# Side-chain swaps in a nanobody against a RelE/ParE family toxin

The binder covers a mostly helical face of a type II toxin-antitoxin system RelE/ParE family toxin from Bacteroidota, where hydrophobic side chains lie beside an acidic patch.

Target: MVEVIWTKKALGQLERAVKYIQDEQGTSYAKIVLNKILDSTELLENHPNIGTIEPLLKHKKSEYRFLVVWSYKIIYRMTKSKVVISRVFHTSRDPKKLKGI

Starting nanobody: QVQLVESGGGMVQPGGSLRLSCAASGFTLHYGRMAWVRRAPGKGPEWVSTIDLVLSFTYYADSVKGRFTISRDNAKNTLYLQMNSLKPEDTALYYCARGRGSGSLYNVGGMDYWGQGTQVTVSS

Co-folded model of the target and the binder:
Amino acid sequence: MVEVIWTKKALGQLERAVKYIQDEQGTSYAKIVLNKILDSTELLENHPNIGTIEPLLKHKKSEYRFLVVWSYKIIYRMTKSKVVISRVFHTSRDPKKLKGI
Amino acid sequence: QVQLVESGGGMVQPGGSLRLSCAASGFTLHYGRMAWVRRAPGKGPEWVSTIDLVLSFTYYADSVKGRFTISRDNAKNTLYLQMNSLKPEDTALYYCARGRGSGSLYNVGGMDYWGQGTQVTVSS
């Protein structure tokens, strides 16, 4: 079992996405989307390899993978003891949201 | 070693307030979910409230909504339950618990660690 860590960038992106949904569709739906994302990322504790290798980041030193949760893409990288959630964005924003990773 | 230690219980009159604390050790409050659960005399466990530790969204049982507030302080690694407008039916042993998955948002089924509990007694 590995520890799941969220970067500041990923937290900010998640917060903005959830806020947007909350403003557009209400708090109840925003909570549903948030909990789907949280449930999916919690699975990584015991199954860190279930995400798809991110082909646009193959040149990086770390192995990057992603999950897709409804319309949201979640980029994470793996270390020996941790999964690091690195980006969270709407799938329509790929690849713009990989910049600077 | 994961440990959860509740405190802040006591006797209070109806309409009174108490603030419960849950000191966590052996893990940090930076992802996942934490919850309060209570067990009234002669009853099984009842889910009270949950907070997600990523964005701090909160969830409450209907019986306590509007009266209780769950919160946390990451610097102190501590979970809180502010209980206002207490009623005799709130009398129970209150536990904090670590929740896993969406099952911990509405019932006790998603809890994987428990404290020893702190007694709250509401009577005149």

Numbering is sequential along each chain and follows no antibody scheme. Initially, the binder's CDR2 loop lies against target L14, V18, K31 and L34, while CDR1 and CDR3 reach the acidic target residues D39, E42 and E45. All structures and effects on binding are computed predictions, with none measured in a laboratory.

(1) Introducing H30N into CDR1 raises the binder's predicted affinity, and the swap is kept. Histidine hydrogen-bonds to target E3, whereas asparagine only grazes target L11. Nearby contacts rearrange, with binder Y31 moving from target V4 to W6, but none clearly explains the gain.

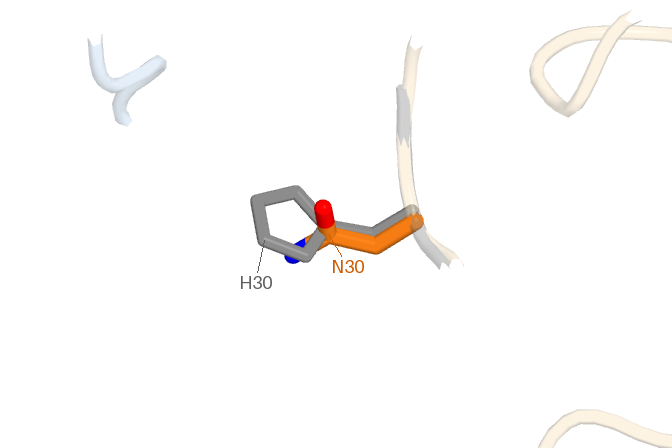
H30N, with the old binder laid onto the new pose, the old side chain gray and the new one orange; target residues, blue in other close-ups, are too distant to appear. Dashes in these pictures mark polar contacts in a single prediction; the text counts only contacts that most of the models share.

(2) Carrying F57Y in CDR2, the binder is expected to attach less firmly. Phenylalanine lies against target V18, Q22, T27, A30, K31 and L34. Tyrosine hydrogen-bonds to Q22 but leaves T27 and A30, suggesting that its hydroxyl keeps the ring from seating fully.

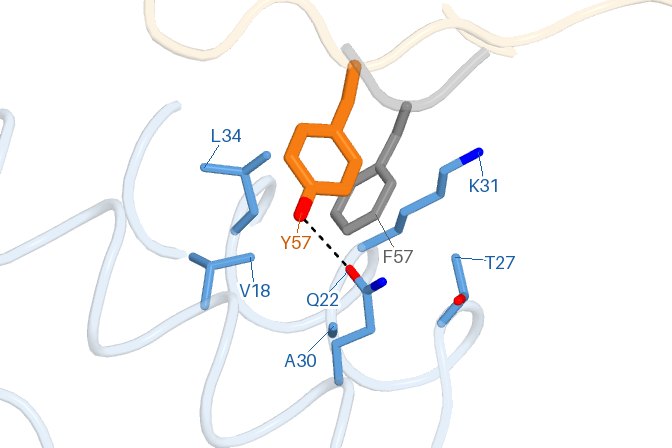
F57Y with target V18, Q22, T27, A30, K31 and L34.

(3) Benchmarked against the best design so far, the F57Q variant ranks far lower for predicted binding. It cannot be placed reliably on the target, so its contacts are unknown. A flexible, polar amide is probably a poor substitute for a ring between target V18 and L34.

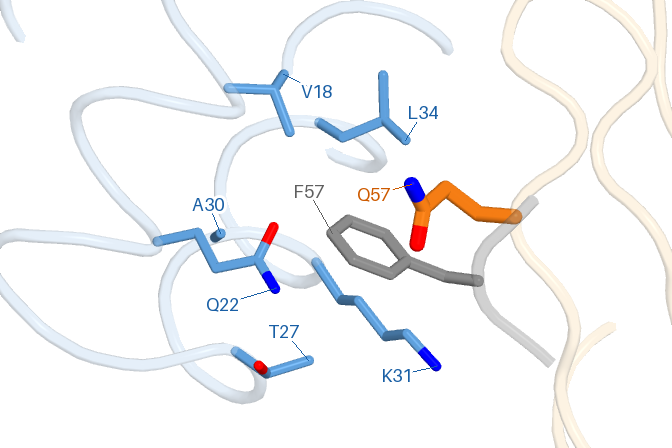
F57Q with target V18, Q22, T27, A30, K31 and L34.

(4) Given D52Y in CDR2, modelled binding drops sharply. Tyrosine keeps aspartate's contact with target L34 and adds a hydrogen bond to target N35. However, the pose shifts, and binder R33 loses contacts with target N35, L38 and D39. The bulky ring seems to cost more nearby than it adds.

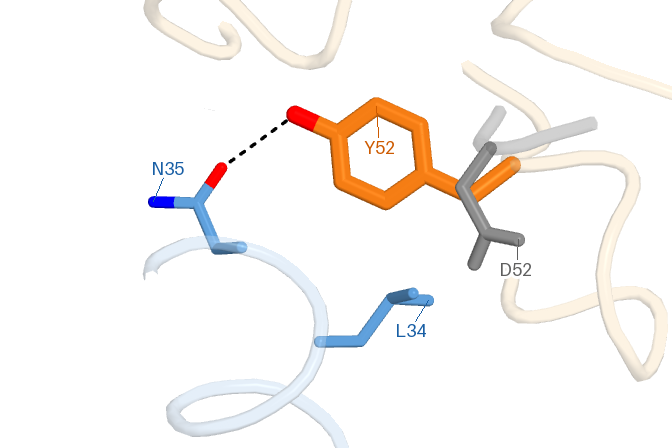
D52Y beside target L34 and N35.

(5) Where Y59E is made in CDR2, computed affinity slips. Both side chains touch target K31, but glutamate lacks the hydrogen bond to target N35. Binder G101 and S102 also lose their bonds to target E42 and D39. Extra negative charge may suit this acidic helix poorly.

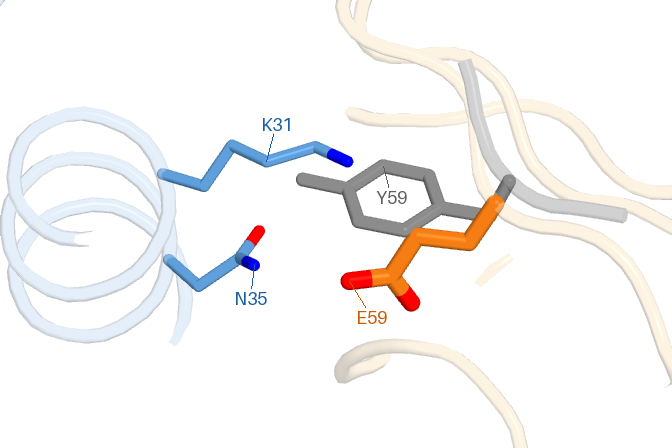
Y59E beside target K31 and N35.

(6) The L55F variant looks, in prediction, like a better binder than the best design so far, and it is carried forward. This CDR2 leucine touches target E15 and V18; phenylalanine also reaches K19 and Q22, while binder F57 gives up target Q22. The broader ring plausibly helps by covering another helical turn.

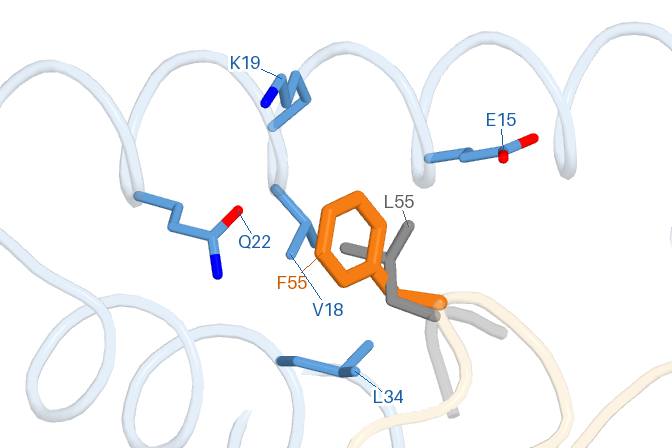
L55F with target E15, V18, K19, Q22 and L34.

(7) Introducing L105Q into CDR3 leaves predicted affinity about the same, so leucine stays. Either side chain rests on target N35, although binder S102 loses its backbone bond to target D39. Contact with this polar residue apparently does not require a hydrophobic partner.

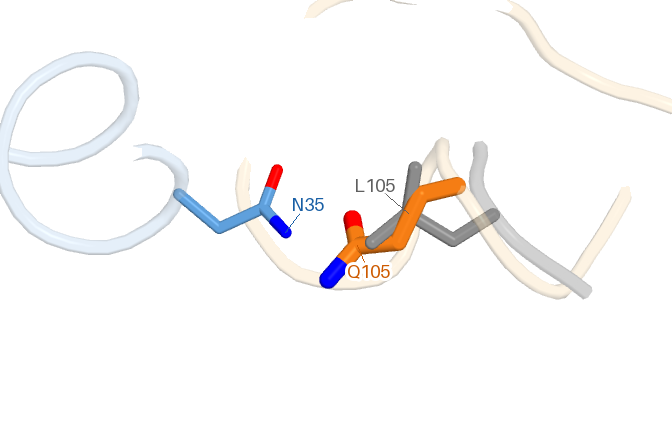
L105Q beside target N35.

(8) Carrying V54A in CDR2, the binder is predicted to attach far less firmly. Valine contacts target L14, E15 and L34, while the alanine variant yields no dependable model of the complex. Removing two methyl groups probably leaves this largely hydrophobic spot underfilled.

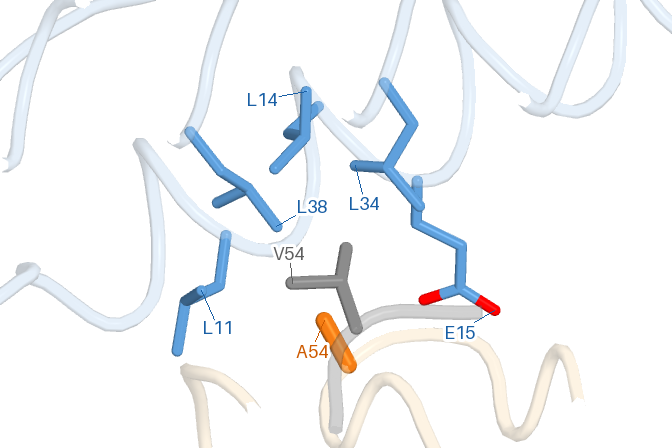
V54A with target L11, L14, E15, L34 and L38.

(9) Against the best design so far, the T58W variant ranks much lower for computed binding. This CDR2 threonine only brushes target K31. Tryptophan makes a backbone hydrogen bond to that lysine, and binder Y31 gains target L11. These contacts do not account for the loss.

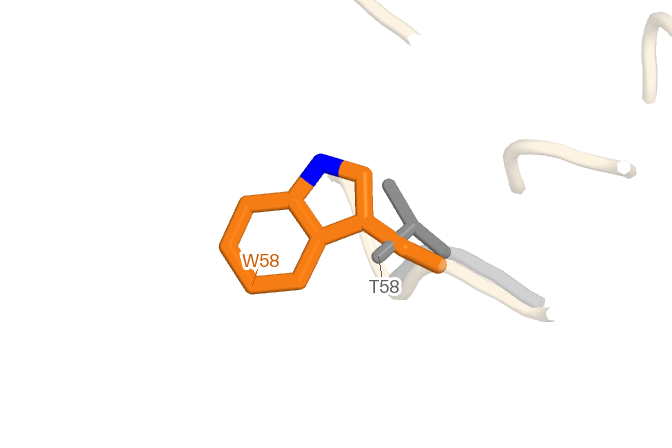
T58W, with no target residue near enough to draw.

(10) Given V54W, predicted binding falls steeply. Tryptophan trades valine's contacts with target L14, E15 and L34 for L11 and L38, and binder Y31, D52 and F55 lose target W6, L34 and K19, respectively. Together with the alanine result, this suggests a narrow tolerance for size.

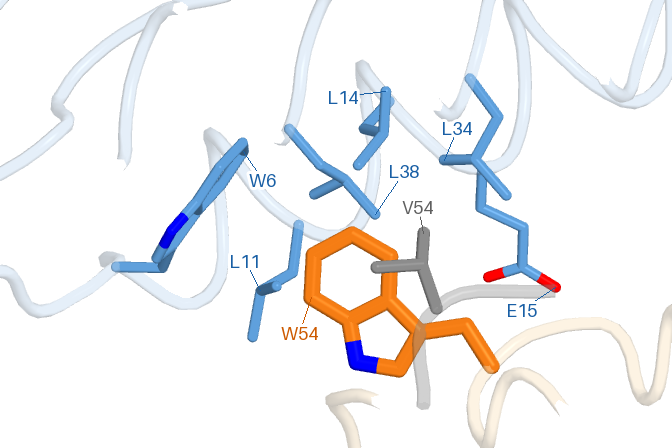
V54W with target W6, L11, L14, E15, L34 and L38.

(11) Where R33G is made in CDR1, modelled affinity plunges. Arginine forms salt bridges with target D39 and E42, hydrogen-bonds to N35 and lies against L38. Glycine holds no lasting contact, and the pose shifts. Binder R100 picks up target E42, which apparently cannot replace this network.

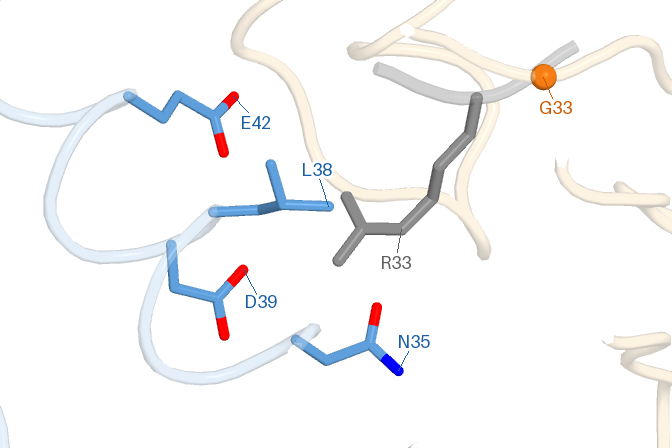
R33G with target N35, L38, D39 and E42.

(12) The Y31W variant is modelled as a better binder than the best design so far, and it is kept. In CDR1, tryptophan retains tyrosine's contacts with target W6 and L38, adds V4 and E42, and hydrogen-bonds to the V4 backbone. The larger ring and its NH donor likely outweigh binder V54's lost contact with target L34.

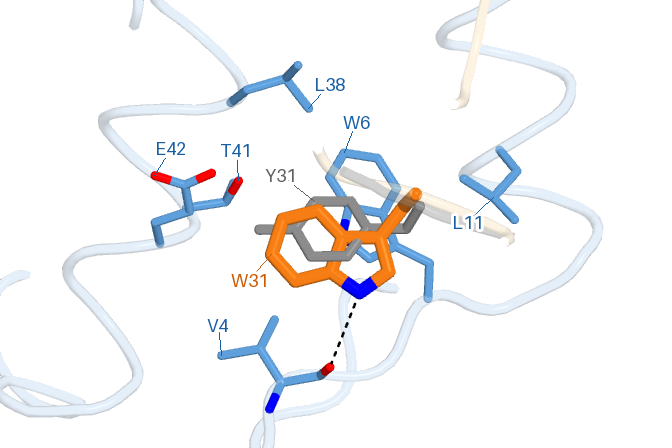
Y31W with target V4, W6, L11, L38, T41 and E42.

(13) Introducing F57D greatly lowers predicted affinity. Phenylalanine sits among target V18, T27, A30, K31 and L34, whereas the aspartate variant has no trustworthy placement. Burying a short, charged group against this largely nonpolar surface is probably costly.

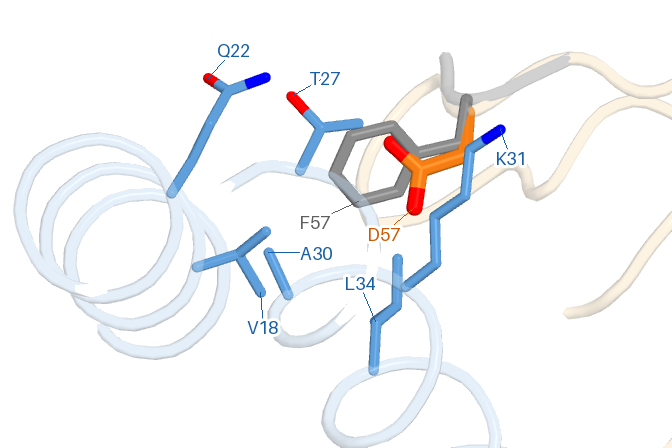
F57D laid onto the earlier design's pose, with target V18, Q22, T27, A30, K31 and L34.

(14) Carrying G101E in CDR3, the binder is expected to attach much less firmly. Glycine's backbone hydrogen bond to target E42 disappears, glutamate finds no stable partner, and binder R33 loses its bond to the backbone of target N35. Both crowding and repulsion from the acidic patch may contribute.

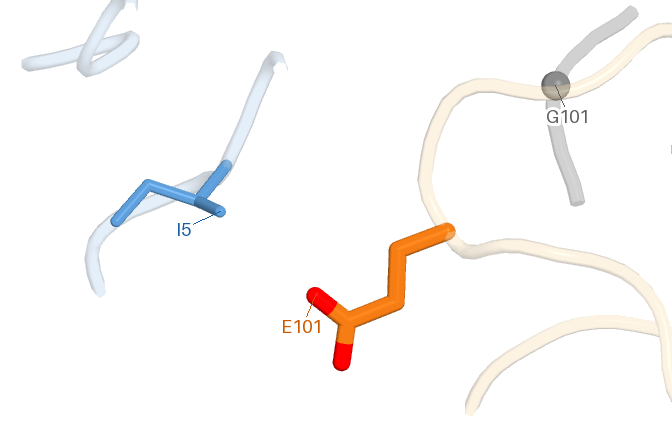
G101E, with the old binder laid onto the new pose and target I5 drawn.

(15) Compared with the best design so far, the G101A variant ranks lower for predicted binding. Alanine loses the backbone bond to target E42 and only skims D39 and E42. Binder S102 also loses a hydrogen bond to target D39, and binder L105 leaves target N35. Even a methyl group seems to hinder the loop's close approach.

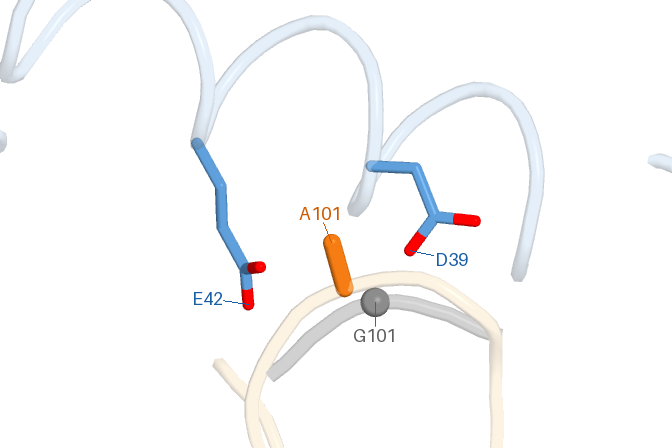
G101A beside target D39 and E42.

(16) Given F55S, computed binding drops heavily. The ring's spread across target E15, V18, K19 and Q22 gives way to faint contact with V18 and L34, and binder W31 stops packing against target V4 and E42. Serine is presumably too small and polar to cover this stretch.

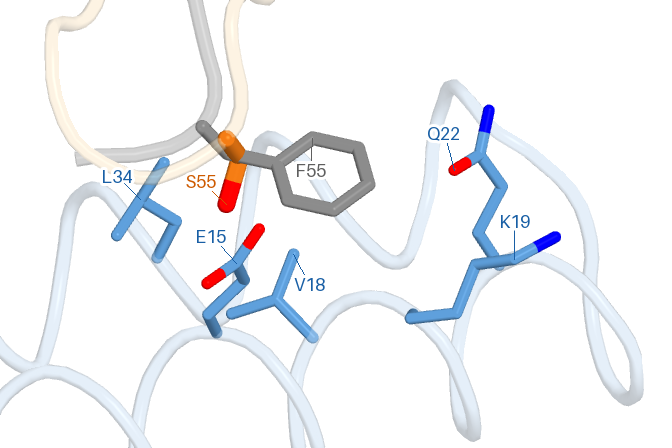
F55S with target E15, V18, K19, Q22 and L34.

(17) Where R100Y is made in CDR3, predicted affinity is roughly preserved, and arginine stays. The salt bridge to target E45 is exchanged for packing against target E42 and a hydrogen bond to its backbone. The two arrangements appear to be of similar value.

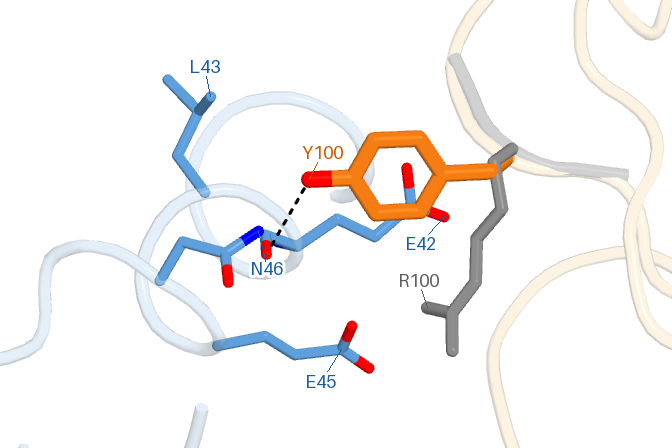
R100Y with target E42, L43, E45 and N46.

(18) The F57I variant looks, as modelled, like a far worse binder than the best design so far. No reliable pose emerges to compare with phenylalanine's fit among target V18, T27, A30, K31 and L34. Since isoleucine is also hydrophobic, the ring's flat shape and reach probably matter.

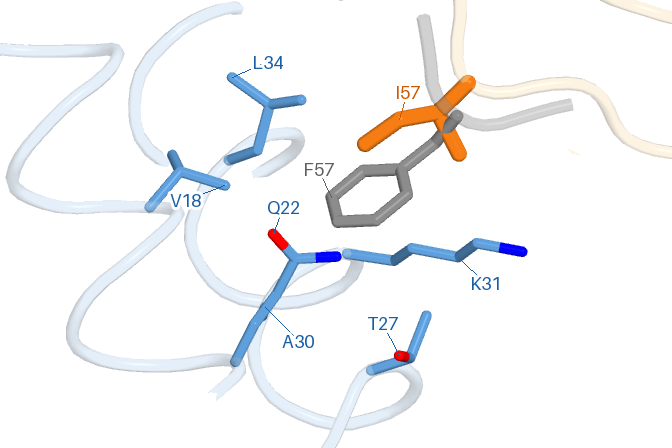
F57I with target V18, Q22, T27, A30, K31 and L34.

The best design overall is variant 12, which combines H30N, Y31W and L55F. It ranks far above the start for predicted binding, and its interface is modelled with confidence.

Final nanobody: QVQLVESGGGMVQPGGSLRLSCAASGFTLNWGRMAWVRRAPGKGPEWVSTIDLVFSFTYYADSVKGRFTISRDNAKNTLYLQMNSLKPEDTALYYCARGRGSGSLYNVGGMDYWGQGTQVTVSS

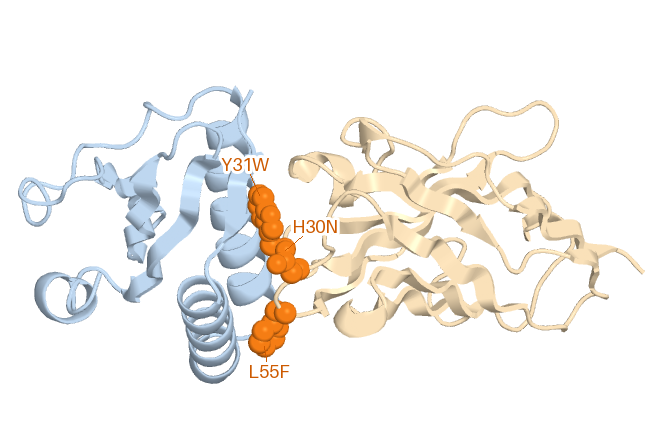
The final complex, with the target pale blue, the binder pale orange and side chains that differ from the start as orange spheres.

The predictions favor a binder that lays aromatic rings on this target's nonpolar surfaces: tryptophan at 31 against target V4, W6 and L38, phenylalanine at 55 along the helix from target E15 to Q22, and phenylalanine at 57 between target V18 and L34. They also favor a medium-sized valine at 54 against target L14 and, for unclear reasons, asparagine over histidine at 30. On the polar side, they favor binder R33 bridging target D39 and E42, binder Y59 bonding to target N35, and glycine at 101 bringing the backbone close to target E42.

Binder positions 100 and 105 each tolerate the one alternative tried. The swaps the predictions disfavor are large rings at binder positions 52, 54 or 58, much smaller residues at 33, 54 or 55, acidic groups at 57, 59 or 101, even alanine at 101, and every tested replacement for F57.